Student: The target is a bacterial ApeI dehydratase-like domain-containing protein: MIKHPKLLASEISADKSECILEIYIPKEIIFFLGHFADTPILPGVVQVDWAIYFSEKLMDINKNNIRDIPQVKFTQVIFPDTQLFLSLKRENNKIRFRYFDEINIYSLGIFKI

The starting antibody Fv is: VH: QVQLVQSGAEVKKPGASVKVSCKASGYTFWRMKIHWVRQAPGQRLEWMGWISLKSDKAKYSQKFQGRVTITRDTSASTAYMELSSLRSEDTAVYYCAGNLRRWGVPRAFDYWGQGTLVTVSS VL: DIQMTQSPSTLSASVGDRVTITCRASQSIIDMVAWYQQKPGKAPKLLIYDADYLNSGVPSRFSGSGSGTEFTLTISSLQPDDFATYYCQQALGRHYTFGQGTKVEIK

Predicted starting complex, target first:
Amino acid sequence: MIKHPKLLASEISADKSECILEIYIPKEIIFFLGHFADTPILPGVVQVDWAIYFSEKLMDINKNNIRDIPQVKFTQVIFPDTQLFLSLKRENNKIRFRYFDEINIYSLGIFKI
Amino acid sequence: QVQLVQSGAEVKKPGASVKVSCKASGYTFWRMKIHWVRQAPGQRLEWMGWISLKSDKAKYSQKFQGRVTITRDTSASTAYMELSSLRSEDTAVYYCAGNLRRWGVPRAFDYWGQGTLVTVSS
Amino acid sequence: DIQMTQSPSTLSASVGDRVTITCRASQSIIDMVAWYQQKPGKAPKLLIYDADYLNSGVPSRFSGSGSGTEFTLTISSLQPDDFATYYCQQALGRHYTFGQGTKVEIK
């Protein structure tokens, strides 16, 4: 069962405070399965979970230190078979995340660490 | 260090076209979008469009759609902006500006050319 | 397009003053605002991006804040080099727009 995006490329700063990921969201991902509606969408909570997951995996962030509900905004829907970027940037006690492609911003938010 | 160097000042008559060049150096050319921004005397900055140096995609401000063409020459590390059907109100300094594809959706303009004055007078 | 409105248009200040410039977006841009300094005859210089991130090489007396539709640029102690015109720019939309500018003049 697939529950994470396919990581196509990554770029991580030397101090691990900044990270850009190129990802592909396959239609086979578990969060789309069982949808009989015309067009399934990537749930917002999954987008937040993936940002936390990659912050822990790639940026030496301990997810147990996250104290608050993230501030998030969803500006456009993310569909299956989408290729896009996820950027992660640590500023002091927070991580900023943004999902985007060359034209669109899909979502953004901040979680505290 | 990234530098953007533009072509020199131009004087044009109404109805003519102008083509301004912007040569980039000091970085990997294909990782940058080149934006064009103009400023008429005493006026605010006005975004005109961009070109992706990687994908060759371009986008134009609605105001300039149909009059502006932004192109690139990767072998010369140069972007071009051509504005046609010039009017006196097109008198302005034309800047090229760049951003890098980095974190947080890099839509701020990190690097600016020196500007090219285009004067349109009859 | 998202319109950006700055205030004040002009302000007079002395060296050492705390200066605050405000920018309002016509719709929420979350935190996607940049601030530029421009001196006569020169290209703009990026000061702040993403509302509160200080660009490399910019003195720490500059700071940005705000979210949604209201944003501020603050100079904590104005220096002689800071007399210039300042612009905000929205970076969320597909068409970028700038504020009309704020000229900071010596009193």

Tutor: All structures and binding effects here are model predictions, not measurements.

Student: Numbering each chain sequentially, what does light-chain Ser28Lys/Asp50Ser/Tyr53Asp do?

Tutor: It is predicted to impair binding, and no reliable pose emerges. Asp50 had a salt bridge to the target's Arg98, while Tyr53 lay against its Lys89, Glu91 and Arg96. Losing that charge and ring may hurt, though the three mutations cannot be separated.

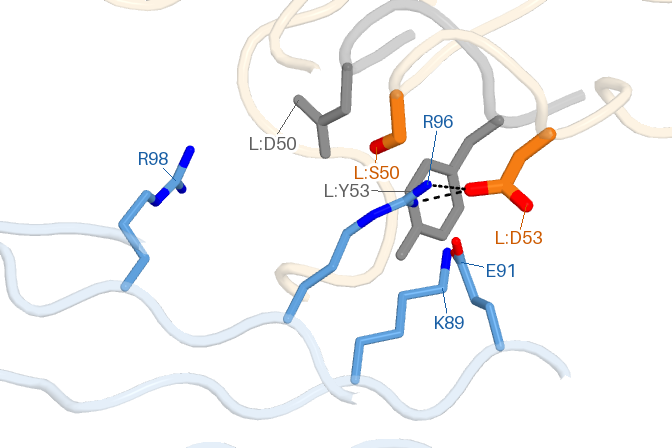
Light-chain Tyr53Asp/Asp50Ser near target Lys89, Glu91, Arg96 and Arg98, with old side chains gray, new ones orange and target residues blue. Only one of the repeated predictions is pictured each time, with dashes for its possible hydrogen bonds; the description keeps to bonds found in a majority of the models.

Student: What about heavy-chain Lys33Tyr with light-chain Ser28Trp/Asp50Gln?

Tutor: Predicted binding is weaker than at the start, with an uncertain pose. Lys33 had hydrogen-bonded to the backbone of target Glu102. Both designs so far remove the charge of Asp50, a possible shared cause.

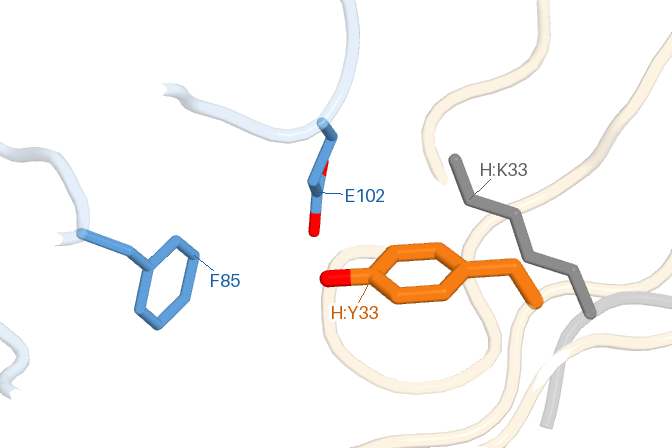
Heavy-chain Lys33Tyr near target Phe85 and Glu102.

Student: And heavy-chain Arg101Leu alone?

Tutor: It is predicted to improve binding, making this the best design so far. Neither side chain touches the target consistently, and light-chain Tyr49 loses a hydrogen bond to target Lys89, so contacts don't explain the gain.

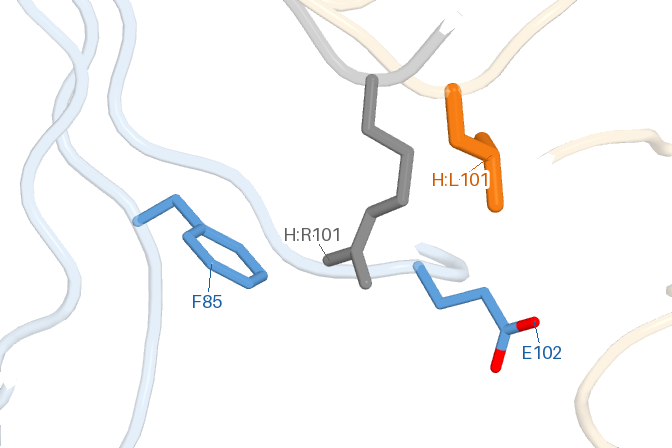
Heavy-chain Arg101Leu with target Phe85 and Glu102.

Student: Suppose we add heavy-chain Leu101Ile and light-chain Ile30Trp/Leu92Arg?

Tutor: That underperforms in silico and is dropped. Ile30 and Leu92 had packed around the target's Lys73 and Leu108. A bulky ring or a positive charge may fit poorly there, but the new pose is too uncertain to tell.

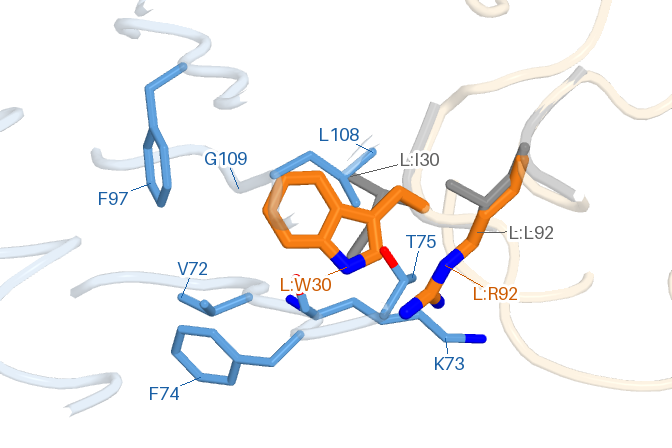
Light-chain Ile30Trp/Leu92Arg, overlaid on the earlier pose near target Val72, Lys73, Thr75 and Leu108.

Student: How does heavy-chain Arg107Asn fare?

Tutor: It is a poorer predicted binder, with no dependable pose. Arg107 in CDR-H3 rested against target Ile105, and asparagine is probably too short to replace it.

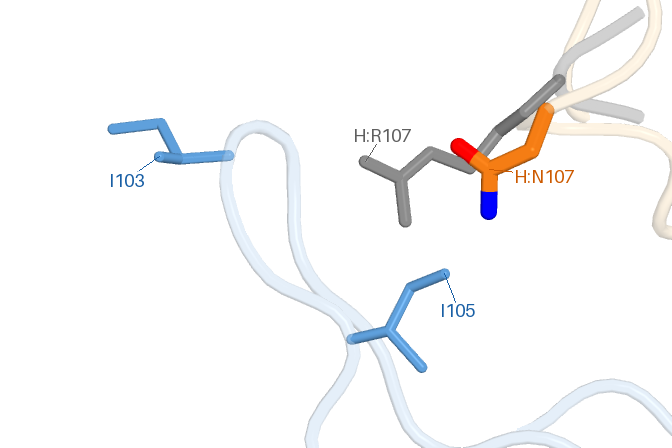
Heavy-chain Arg107Asn near target Ile103 and Ile105.

Student: What about heavy-chain Val105Asn with light-chain Gly93Glu?

Tutor: The pair is predicted to bind more tightly, and both are kept. Valine packed against target Phe100. Asparagine retains that contact, reaches Ile105 and hydrogen-bonds to the backbone of Asp101, while light-chain Glu93 only grazes target Lys73. An amide plausibly suits this loop's exposed backbone, though neither mutation is tested alone.

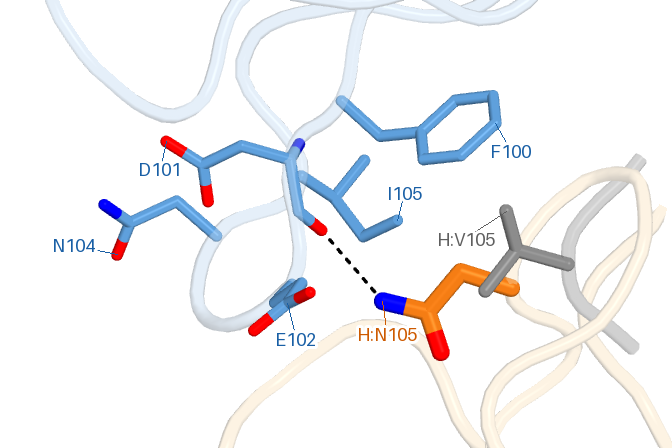
Heavy-chain Val105Asn beside target Phe100, Asp101 and Ile105.

Student: And heavy-chain Lys54Arg with light-chain Ser28Met/Ile30Asn?

Tutor: Predicted binding is weaker than for the best design so far. The pose moves, and Arg54 gains a salt bridge to target Glu22. However, position 28 loses its backbone hydrogen bond to target Lys73, and Asn30 leaves the patch around Val72, Leu108 and Ile110. That greasy surface probably disfavors a polar side chain.

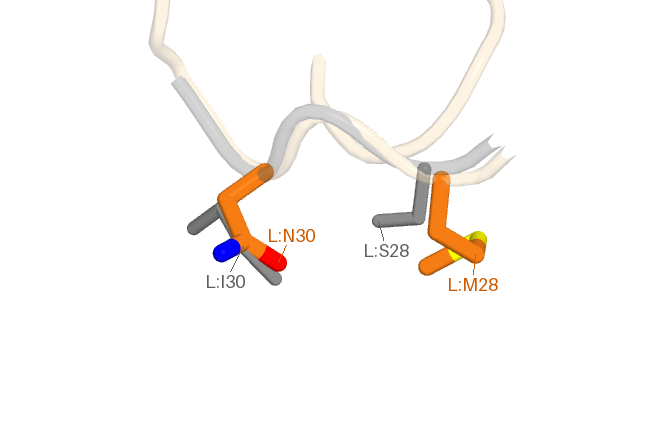
Light-chain Ile30Asn/Ser28Met, with the old binder overlaid on the new pose.

Student: What does light-chain Ile30Val do?

Tutor: It is predicted to impair binding, so isoleucine stays. Valine, one carbon smaller, still meets target Leu108 and Ile110 but loses Gln71, Val72 and Gly109, suggesting thinner packing.

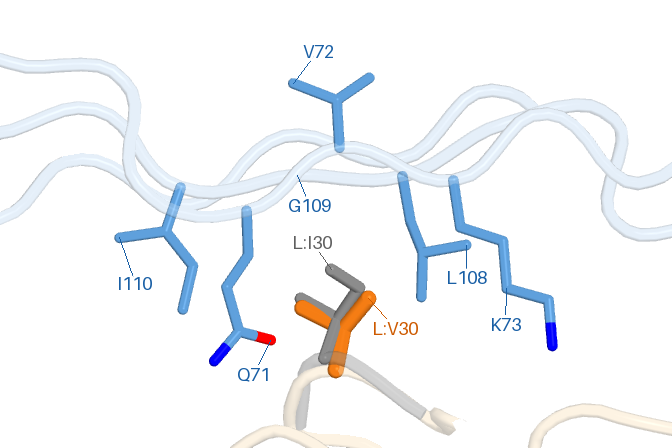
Light-chain Ile30Val among target Gln71, Val72, Leu108, Gly109 and Ile110.

Student: And heavy-chain Arg31Lys with light-chain Ile30Val/Asp52Ser?

Tutor: This outperforms the best design so far in silico, and all three carry forward. Asp52 had a salt bridge to target Arg96 but sat near the like-charged Glu91. Serine hydrogen-bonds to Glu91 instead, plausibly relieving repulsion. Lys31 gives up arginine's salt bridge to target Glu102, and Val30 touches Leu108, Gly109 and Ile110. Since valine alone was unfavorable, the gain presumably depends on its companions.

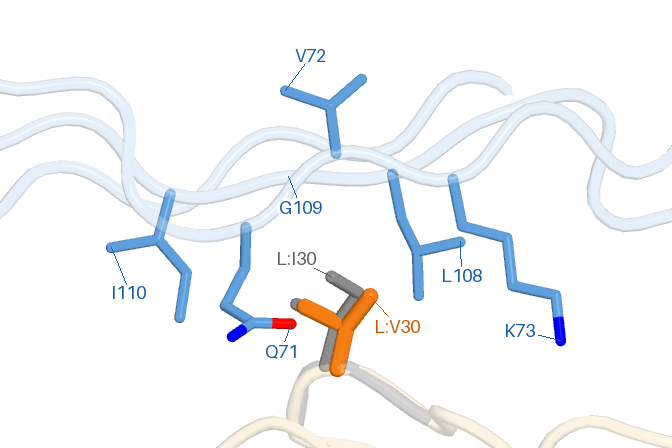
Light-chain Ile30Val near target Leu108, Gly109 and Ile110.

Student: What happens with light-chain Ile29Tyr?

Tutor: It is predicted to bind more weakly. Ile29 only brushed target Leu108. Tyr29 makes a backbone hydrogen bond to Lys73, but the binder shifts: heavy-chain Trp103 leaves target Cys19 and Ile20, and heavy-chain Asn105 leaves Phe100. The new contacts apparently don't compensate.

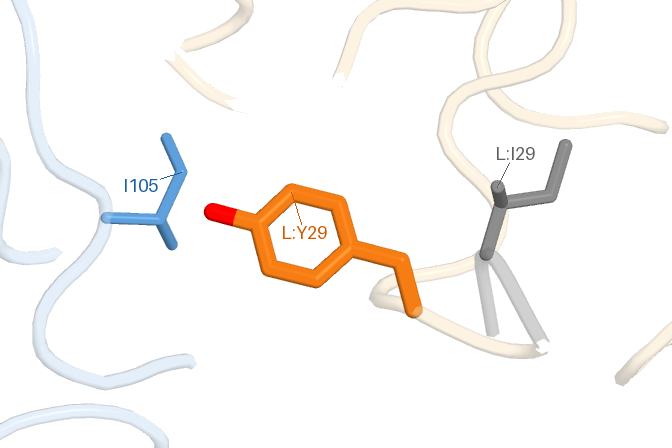
Light-chain Ile29Tyr near target Ile105, with the old binder overlaid on the new pose.

Student: And heavy-chain Ser55Thr?

Tutor: Predicted binding is essentially unchanged, and serine stays. Both side chains merely skim target Glu102, so the extra methyl seems to have little to do.

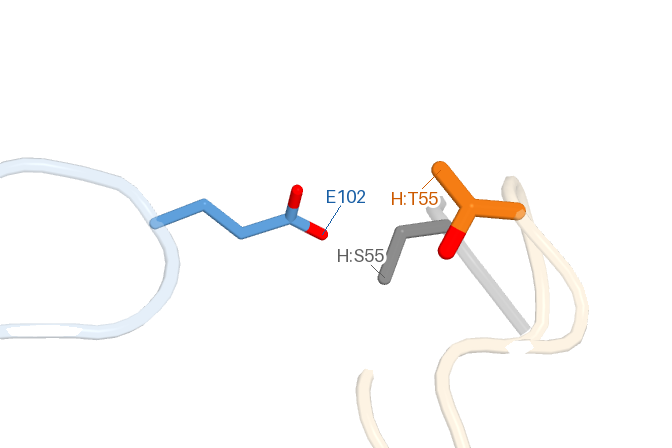
Heavy-chain Ser55Thr beside target Glu102.

Student: How about light-chain Leu92Arg by itself?

Tutor: It is a much poorer predicted binder, lacking any trustworthy pose. Leucine in CDR-L3 nestled among target Lys73, Thr75, Ile105 and Leu108. Arginine would bring charge into that largely nonpolar contact, next to a lysine, which likely explains the drop.

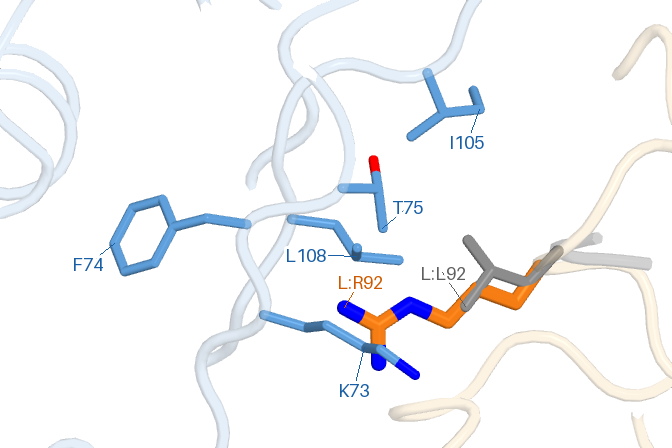
Light-chain Leu92Arg, overlaid on the earlier pose near target Lys73, Thr75, Ile105 and Leu108.

Student: What does heavy-chain Arg102Lys do?

Tutor: Predicted binding is stronger, so lysine is kept. Neither residue holds a steady target contact in these designs. Light-chain Asp50 gains a salt bridge to target Lys89, but any link is indirect.

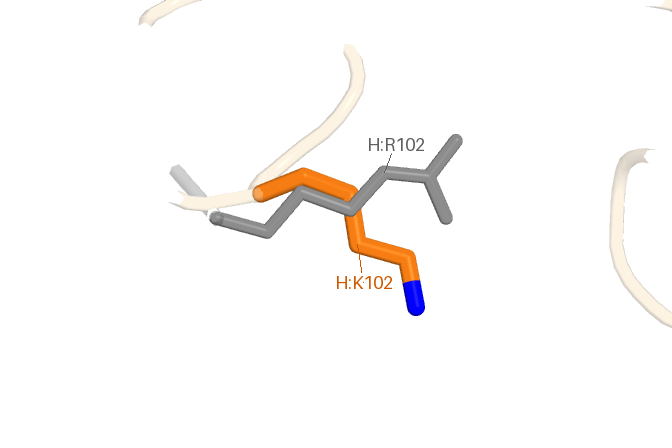
Heavy-chain Arg102Lys, with no target residue close enough to draw.

Student: And heavy-chain Lys33Ala/Ala108Val?

Tutor: The pair is predicted to impair binding severely. Ala33 cannot make lysine's hydrogen bond to the backbone of target Glu102, and position 108 has no steady contact either way. The pose shifts, costing light-chain Gln27 and Ser28 their hydrogen bonds to target Lys73. Either mutation could be responsible.

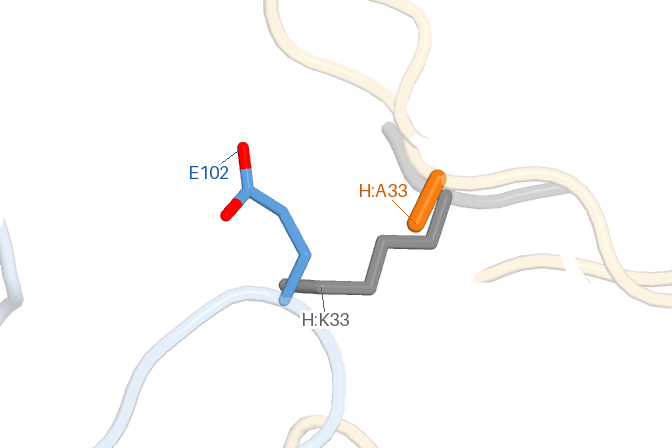
Heavy-chain Lys33Ala near target Glu102, with the old binder overlaid on the new pose.

Student: What about light-chain Met32Ala?

Tutor: It is predicted to bind far more weakly. Methionine spanned target Arg98, Ile105 and Leu108, which alanine can hardly reach. Heavy-chain Gly104, Asn105 and Arg107 also lose contacts, suggesting that Met32 helps seat CDR-H3.

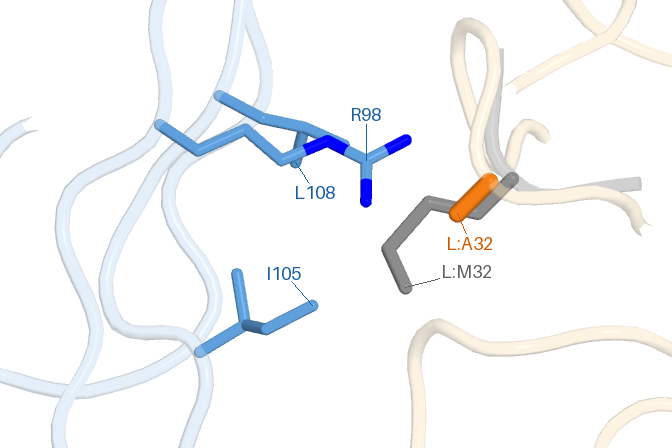
Light-chain Met32Ala facing target Arg98, Ile105 and Leu108.

Student: And heavy-chain Lys33Ala with light-chain Asp31Tyr/Leu92Ile?

Tutor: This is a better predicted binder, and all three are kept. Tyr31 trades aspartate's salt bridges with target Arg96 and Arg98 for packing on Arg96, Leu108 and Ile110, plus a hydrogen bond to the backbone of Phe97. Ile92 retains leucine's contacts except Ile105, and light-chain Ser67 and Gly68 gain hydrogen bonds to target Gln71. Tyrosine may suit this mixed surface, though its contribution isn't isolated. Ala33 makes no steady contact, so heavy-chain Lys33 appears dispensable here.

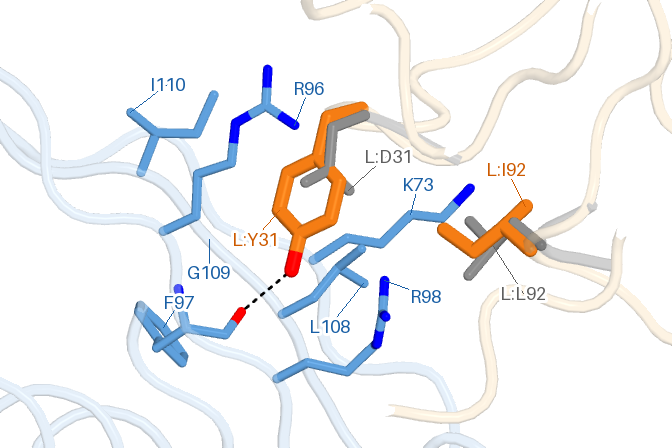
Light-chain Asp31Tyr/Leu92Ile near target Lys73, Arg96, Phe97, Leu108 and Ile110.

Student: Which design is best overall?

Tutor: That last one, with a confidently modelled interface and far stronger predicted binding than the start. It carries heavy-chain Arg31Lys/Lys33Ala/Arg101Leu/Arg102Lys/Val105Asn and light-chain Ile30Val/Asp31Tyr/Asp52Ser/Leu92Ile/Gly93Glu.

Its sequence is: VH: QVQLVQSGAEVKKPGASVKVSCKASGYTFWKMAIHWVRQAPGQRLEWMGWISLKSDKAKYSQKFQGRVTITRDTSASTAYMELSSLRSEDTAVYYCAGNLLKWGNPRAFDYWGQGTLVTVSS VL: DIQMTQSPSTLSASVGDRVTITCRASQSIVYMVAWYQQKPGKAPKLLIYDASYLNSGVPSRFSGSGSGTEFTLTISSLQPDDFATYYCQQAIERHYTFGQGTKVEIK

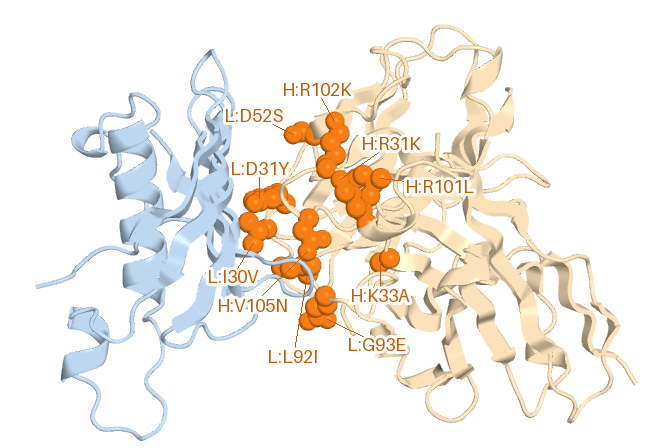
The final complex, with the target pale blue, the binder pale orange and the changed side chains as orange spheres.

Student: So what does this target want from a binder?

Tutor: The predictions favor nonpolar cover over its Ile105, Leu108 and Ile110, supplied by the light chain: a branched aliphatic residue at 30 and 92, methionine at 32 and, in the best combination, tyrosine at 31. Nearby, they favor light-chain Asp50 paired with target Arg98, and a neutral hydrogen-bonding residue at light-chain 52 beside target Glu91. On the heavy chain, Asn105 and the long Arg107 hold the backbone of the target's Asp101 and Ile103.

They argue against arginine at light-chain 92, a large ring at light-chain 29, and shortening light-chain Met32 or heavy-chain Arg107. Less certainly, avoid polar or bulky residues at light-chain 30 and removing the charge at light-chain 50. Judge each mutation in context, since light-chain Ile30Val and heavy-chain Lys33Ala each appear in both weaker and stronger predicted binders.